User: A proline sits between a tyrosine and a leucine, just an aspartate away from the first, in a surface loop of bacterial tRNA-specific adenosine deaminase. That enzyme is the target for a 70-residue minibinder.

Target sequence: MSEVCNKHDKYMLISLEEAAKSSKDVPVGAIIVKDDKIIARACNRKELENDATSHAEILAIQEASKATGNWRLDNTSIYITLEPCPMCAAAILYSRIPNIYFGAYDPLYGALGSAMNMTEFIKFKPQIIGGIQEEECRRVLKNFFSKQRGNHE

Starting binder: EFVHNAKEGDWFVKTGPGTDREFPARFVRRKDGNYVMEWALIGERAEFTALYMKNLRKVSEAEALEILRQ

Co-folded model of the target and the binder:
Amino acid sequence: MSEVCNKHDKYMLISLEEAAKSSKDVPVGAIIVKDDKIIARACNRKELENDATSHAEILAIQEASKATGNWRLDNTSIYITLEPCPMCAAAILYSRIPNIYFGAYDPLYGALGSAMNMTEFIKFKPQIIGGIQEEECRRVLKNFFSKQRGNHE
Amino acid sequence: EFVHNAKEGDWFVKTGPGTDREFPARFVRRKDGNYVMEWALIGERAEFTALYMKNLRKVSEAEALEILRQ
Repeated sequence: MSEVCNKHDKYMLISLEEAAKSSKDVPVGAIIVKDDKIIARACNRKELENDATSHAEILAIQEASKATGNWRLDNTSIYITLEPCPMCAAAILYSRIPNIYFGAYDPLYGALGSAMNMTEFIKFKPQIIGGIQEEECRRVLKNFFSKQRGNHE
Repeated sequence: EFVHNAKEGDWFVKTGPGTDREFPARFVRRKDGNYVMEWALIGERAEFTALYMKNLRKVSEAEALEILRQ
């Protein structure tokens, strides 16, 4: 238990480091791990790139597929600081990533159980564990949304 | 359900189809016929229709605070 929690905590903290690279975007980070090596890492770049699909998860999947030369991301794990939305959840499932770890739950758009459950519609059965480094993942988001309201209210 | 009886500061809870987590939200204000809600765990605000509000369970402040302590 402690060793598994330490590994997941370690990788989620690295995903939080990626999240911190976002400035205009909601601070979400993602990494993809294969054989205990990080093969992809990204942060949200929707606002920066003016591209609605430039979510951390999509960018990380694209990088991992290039790094492995394969659209199938077998034997990988993805660590995401916020529960993925429907677009990203579908992409993760279609990529056949067998281990999905996320930090904060998203009641608005979370598509791995909070708002909807994409596993009911895409026939692939990954392991899904939320709540990793949950307090820190929430704090980063709460700070961002608080600052956004202060700037625009 | 009588969403018209909701008052600013009232607490609601959402559950999802794939988690046992409960998500407390506070009704902030009405805006343009919609309900502005704040999801307390992540601090994000969103506007919801009255129809969406029917999917939420009204709870006491005490229950909402207990959930937030988990």

How do they meet?

Expert: Binder F23 and W39 rest on that proline, target P107. The binder's loop at positions 17 to 19 follows target G113 to M116, while positions 40 to 45 approach a target helix carrying R138, L141, K142, F145 and R149. All structures here are computed, and each effect comes from comparing predicted interfaces, with nothing measured. Residues numbered up to 70 are the binder's unless stated otherwise, and higher numbers are the target's.

User: With the starting design as the current lead, what does G to H at position 43, in the fourth strand, do?

Expert: Predicted binding is reduced. The backbone of G43 hydrogen-bonds to target R149, whereas the mutant cannot be placed reliably. Glycine may allow a close approach that a histidine ring obstructs.

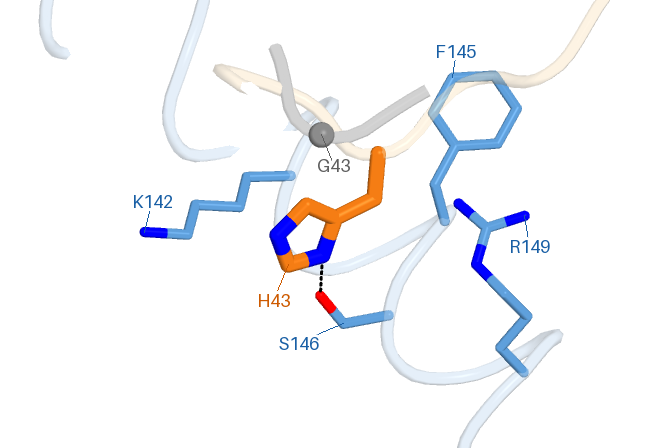
G to H at position 43 near target K142, F145 and R149, with the old side chain gray, the new one orange and target residues blue. Dashes in these pictures mark polar contacts in a single prediction; the description keeps to bonds found in a majority of the models.

User: What about G to Q at position 18, T to S at position 19 and R to E at position 45?

Expert: This mutant ranks worse. In the current lead, G18 bonds backbone to backbone with target G113, T19 leans on that glycine, and R45 lies against R149. Glutamate should relieve the like-charge pairing with R149, but the mutant's placement is uncertain and the three effects cannot be separated.

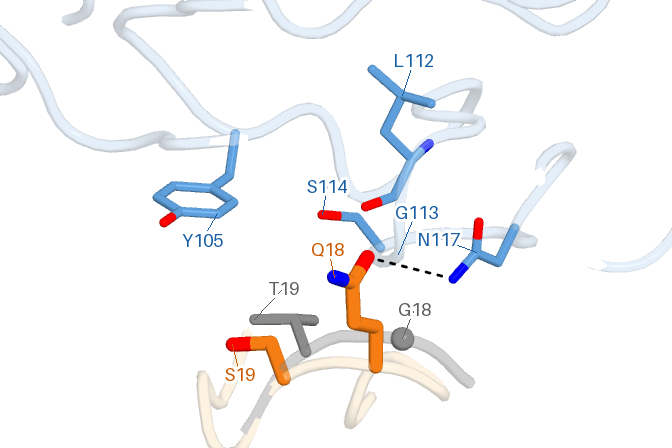
G to Q at position 18 and T to S at position 19, near target Y105, G113 and S114.

User: And K to A at position 14, D to S at position 20 and F to Y at position 23?

Expert: Predicted binding is greatly reduced, and no dependable arrangement emerges. Alanine cannot make K14's hydrogen bond to the target S114 backbone, and tyrosine adds a hydroxyl where F23 nestles among Y105, P107 and S114. D20 has no consistent contact to lose.

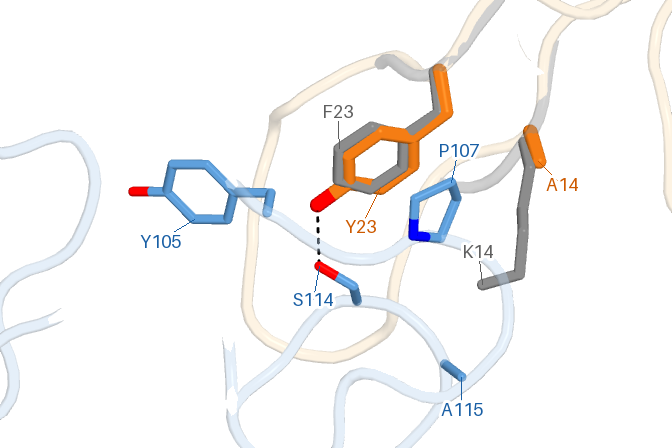
F to Y at position 23 and K to A at position 14, near target Y105, P107, S114 and A115.

User: Suppose F to Y at position 23 comes with R to W at position 45.

Expert: That mutant ranks far worse, again without a trustworthy placement. Both tyrosine mutants fare badly, so F23's site may lack room for a hydroxyl. This remains an inference, since here a bulky tryptophan also replaces the arginine touching target R149.

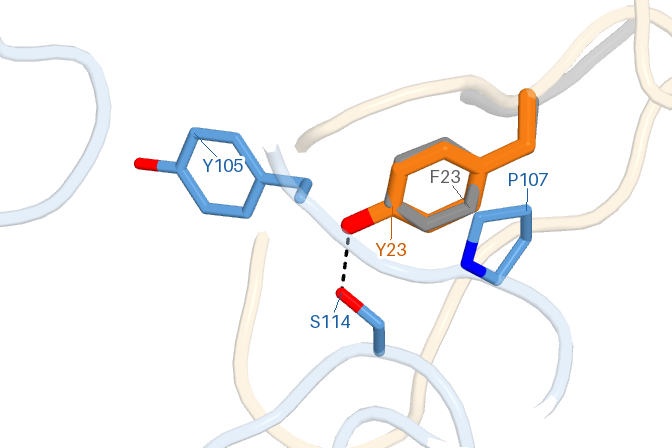
F to Y at position 23, near target Y105, P107 and S114.

User: How does E to W at position 44 fare?

Expert: It is predicted to diminish binding. E44 touches target L108 and F145, although its charge sits near the similarly negative D106. Tryptophan removes that charge but may be too large; with no settled position for the mutant, the cause stays open.

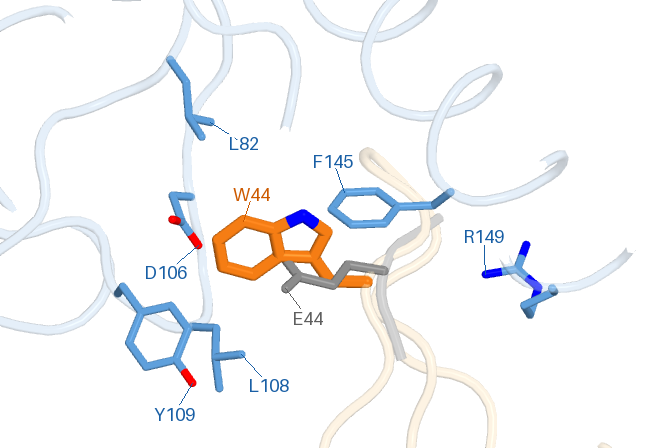
E to W at position 44, near target D106, L108, Y109 and F145.

User: What of two loop replacements, P to V at position 17 and L to Q at position 41?

Expert: Predicted binding is improved, and this becomes the current lead. V17 keeps proline's contacts with target A115 and M116, touches G113, and adds backbone hydrogen bonds with G113 and S114. Unlike proline, valine has a backbone NH to donate, which may help. Q41 rests on R138 as leucine does, while W39 slips off L108. Neither replacement can take sole credit.

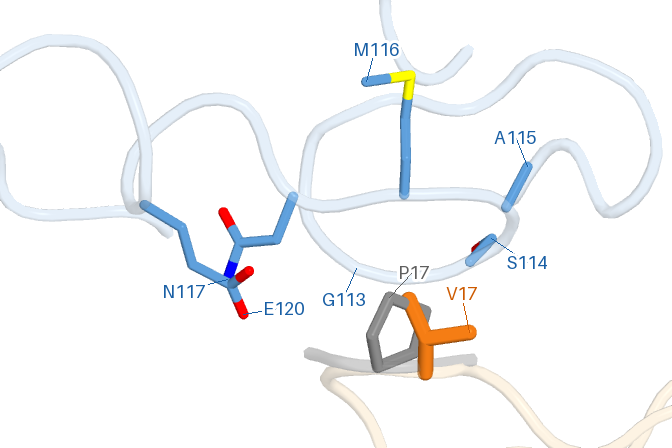
P to V at position 17, near target G113, S114, A115 and M116.

User: From there, what about V to E at position 17, F to L at position 23 and E to D at position 44?

Expert: The mutant is far inferior by the score, and its docking is unresolved. It puts a charge beside target A115 and M116, removes the aromatic ring from Y105 and P107, and shortens the side chain reaching F145. Any of these could contribute.

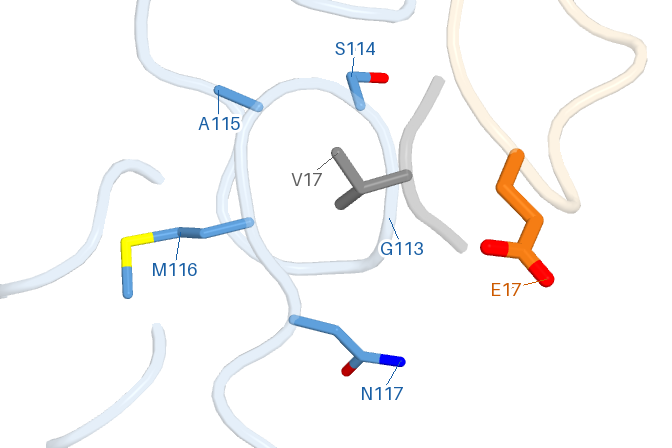
V to E at position 17, overlaid on the current lead's pose, near target G113, S114, A115 and M116.

User: And W to F at position 39, in the third strand?

Expert: It is predicted to boost binding, so it joins the current lead. W39 touches only target P107, whereas F39 meets both P107 and L108, and I42 gains contact with R138. The smaller ring seems to fit this nonpolar patch better.

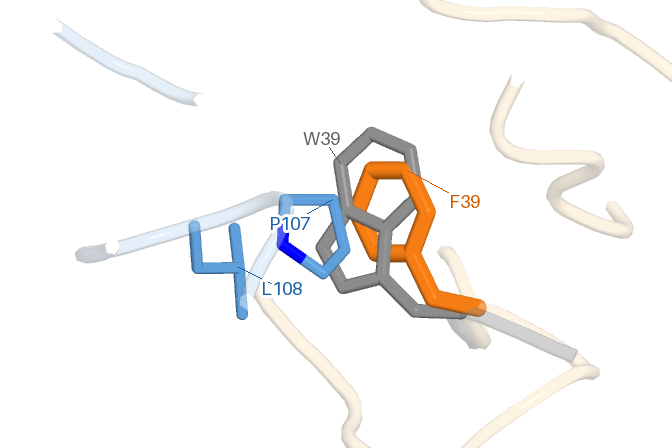
W to F at position 39, near target P107 and L108.

User: What happens with F to E at position 23 alone?

Expert: Predicted binding is sharply reduced. Glutamate keeps contact with target P107 but loses Y105 and S114. New hydrogen bonds, from K14 to the P107 backbone and from Q41 to R138, do not compensate. This single replacement suggests the site needs the broad, nonpolar face of phenylalanine.

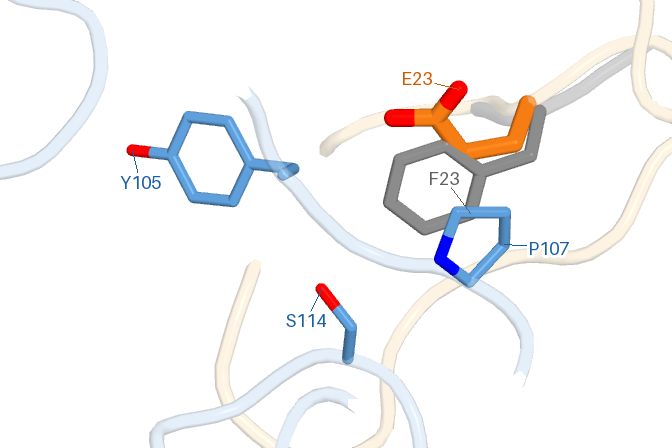
F to E at position 23, near target Y105, P107 and S114.

User: How about G to A at position 16, in the loop?

Expert: Predicted binding is essentially unchanged. G16 only grazes target G113 and S114; alanine settles against S114, and V17 picks up contact with G113. The methyl group appears tolerated without clear benefit, and the current lead keeps glycine.

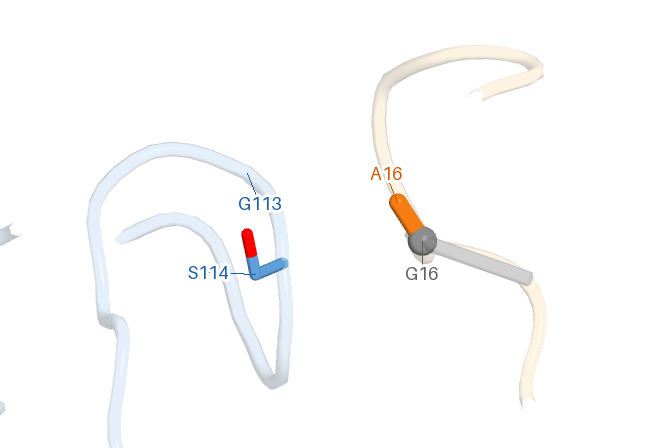
G to A at position 16, near target G113 and S114.

User: Next door, what does V to W at position 17 do?

Expert: It ranks worse. Tryptophan still touches target A115 and M116 and keeps the backbone bond with G113, but the one with S114 disappears, while K14 gains a bond to the P107 backbone. The large ring may nudge the loop out of alignment.

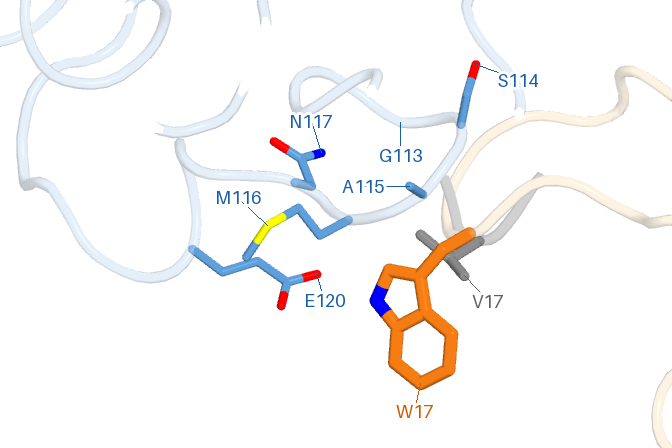
V to W at position 17, near target G113, S114, A115 and M116.

User: What about E to P at position 8, T to S at position 15 and F to L at position 48?

Expert: This mutant is superior by the score, and all three replacements enter the current lead. The contacts do little to explain why. Position 8 stays clear of the target, position 15 only skims S114 either way, and L48 touches L108 more lightly than F48. T19 gains contact with Y105, while K14 loses its bond to S114. Proline might stiffen its loop, but that is conjecture.

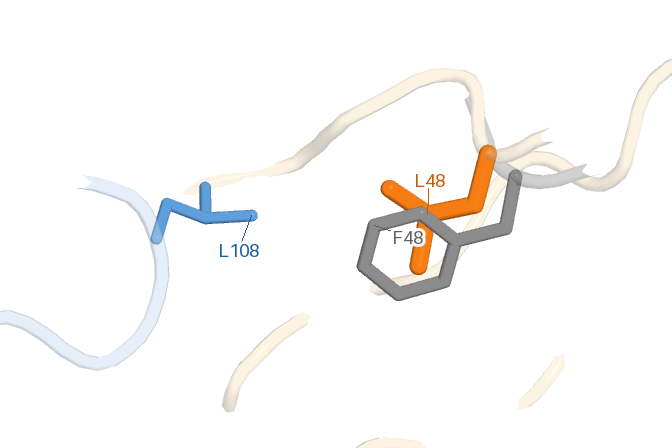
F to L at position 48, near target L108.

User: And K to F at position 14, V to K at position 17 and T to S at position 19?

Expert: Together they are predicted to diminish binding. F14 touches target P107 and A115 just as lysine does, and K17 keeps valine's contacts while also lying against S114. S19 hydrogen-bonds to the G113 backbone but gives up threonine's packing against Y105 and G113. That loss, or the charge beside M116, could be responsible.

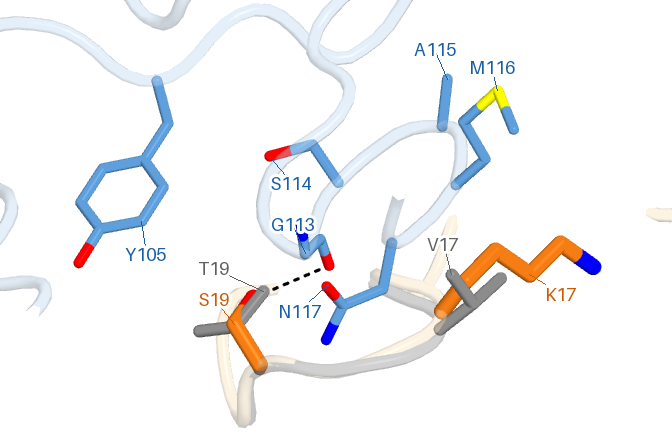
V to K at position 17 and T to S at position 19, near target Y105, G113, S114 and M116.

User: How do I to M at position 42, G to Y at position 43 and R to Q at position 45 fare?

Expert: The mutant ranks far worse. I42 rests on target L141 and shares a backbone bond with K142, whereas M42 touches P107 instead. Y43 leans on K142 without glycine's bond to R149, and Q45 hardly reaches R149. K14 and Y52 gain bonds to the target backbone, but K14 leaves P107 and V17 loses its hold on S114 and A115. The whole binder seems to shift.

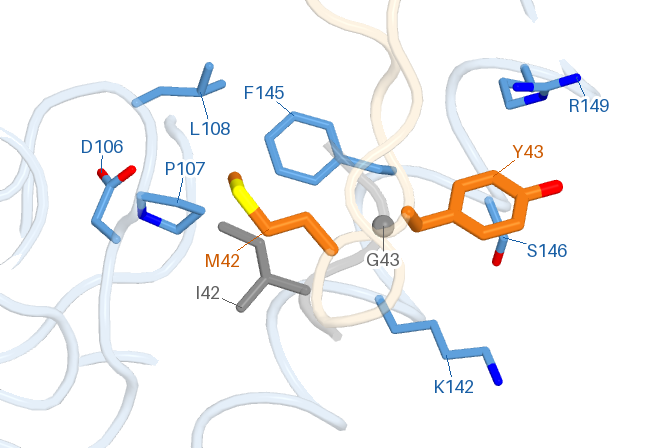
I to M at position 42 and G to Y at position 43, near target P107, K142, F145 and R149.

User: What of G to R at position 16, A to E at position 40 and Y to R at position 52?

Expert: Predicted binding is reduced. R16 reaches target Y105 and G113 and hydrogen-bonds to S114 and the L112 backbone. E40 forms a salt bridge and a backbone bond with K142, which alanine only brushes. However, R52, in the binder's helix, loses tyrosine's faint contact with P107 and L108, and V17 loses A115 and its backbone bonds with G113 and S114. The new contacts may come at the cost of that loop pairing.

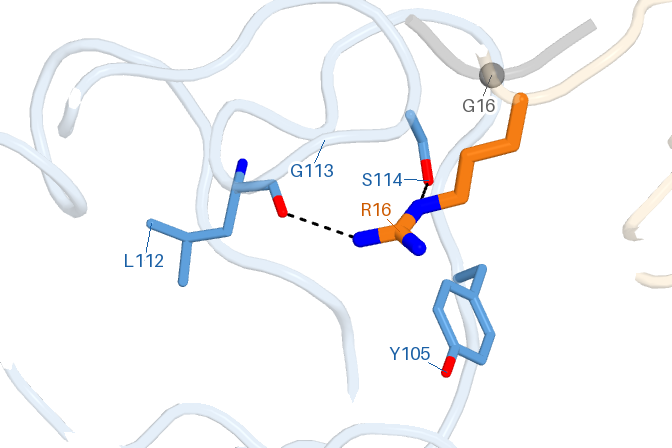
G to R at position 16, near target Y105, L112, G113 and S114.

User: And Q to D at position 41?

Expert: It is inferior by the score. Aspartate trades glutamine's packing against target R138 for a salt bridge, and T19 loses Y105. An exposed charge pair competes with water, so it may be worth less than the contacts surrendered.

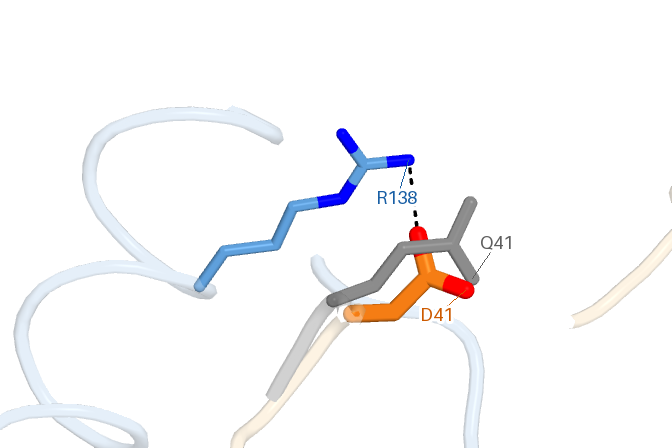
Q to D at position 41, near target R138.

User: What if Q to D at position 41 is paired with R to Y at position 21?

Expert: Predicted binding is greatly reduced. Y21 still lies against target Y105 and adds a hydrogen bond to it, but arginine's salt bridge with E134 is gone. D41 now scarcely reaches R138 or K142. V17 and G18 lose backbone bonds with S114 and G113 respectively, and T19 leaves Y105. The drop exceeds that with D41 alone, suggesting that R21 helps anchor the loop.

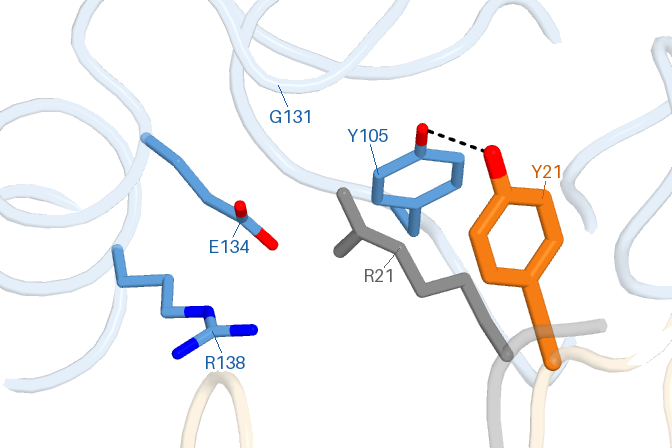
R to Y at position 21, near target Y105, E134 and R138.

User: What does E to K at position 38, in the third strand, do?

Expert: It ranks worse. E38 forms a salt bridge with target R149, whereas lysine finds no stable partner. G43 also loses its bond to R149, and binder R29 ends up near that positive charge. The acid probably holds R149 in place.

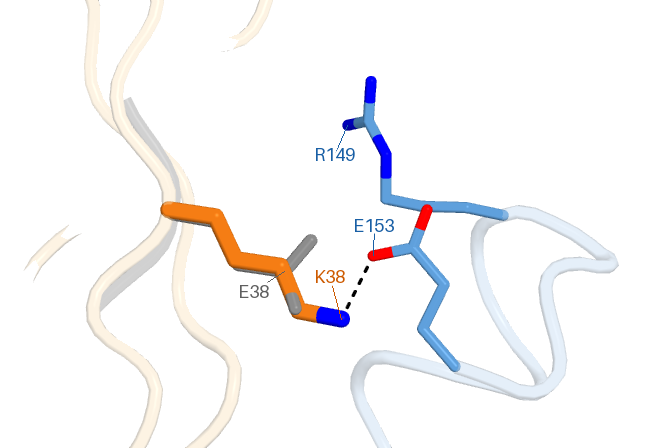
E to K at position 38, near target R149 and E153.

User: How about V to I at position 17, F to I at position 39 and E to K at position 44?

Expert: These are predicted to diminish binding severely. Each new residue keeps its predecessor's packing partners, I17 retains the backbone bonds, and K44 removes the like-charge pairing with target D106. K14 regains its bond to S114, but E38 loses its salt bridge with R149, perhaps disturbed by the new lysine. The contacts explain little of so large a drop.

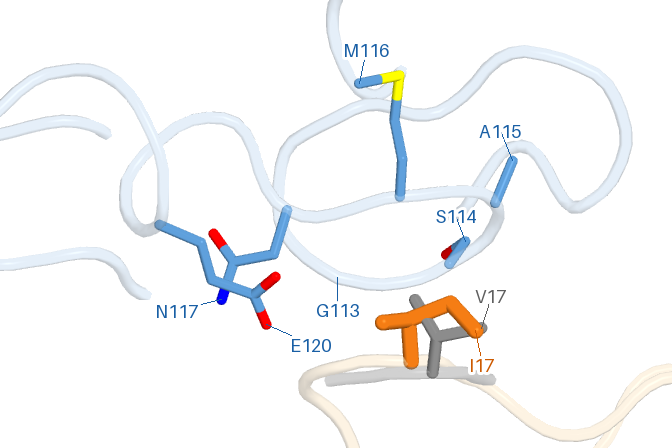
V to I at position 17, near target G113, S114, A115 and M116.

User: Which design comes out best overall?

Expert: The current lead, which carries P8, S15, V17, F39, Q41 and L48. It ranks far better than the starting design, and its interface is predicted with confidence.

Final binder: EFVHNAKPGDWFVKSGVGTDREFPARFVRRKDGNYVMEFAQIGERAELTALYMKNLRKVSEAEALEILRQ

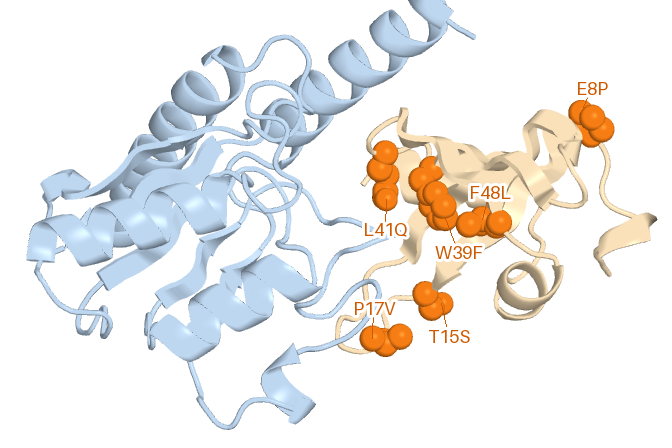
The whole final complex, with the target pale blue, the binder pale orange and side chains that differ from the start as orange spheres.

User: What does this target want from a binder?

Expert: The predictions favor nonpolar cover for target Y105, P107 and L108, with phenylalanine at binder positions 23 and 39. They also favor a loop whose backbone pairs with target G113 and S114, using compact V17 beside A115 and M116, followed by G18 and T19, though those two are only changed in combinations.

Along the target helix, they favor R21 opposite E134, neutral Q41 against R138, I42 on L141, and both acidic E38 and tiny G43 at R149. E44 against L108 and F145 outranks the alternatives tried, despite nearby D106.

They argue against an acid at position 23 or 41, lysine at position 38, and bulky rings at positions 17, 43 and 44. Added salt bridges and hydrogen bonds do not reliably improve predicted binding, especially when existing packing or backbone pairing is lost.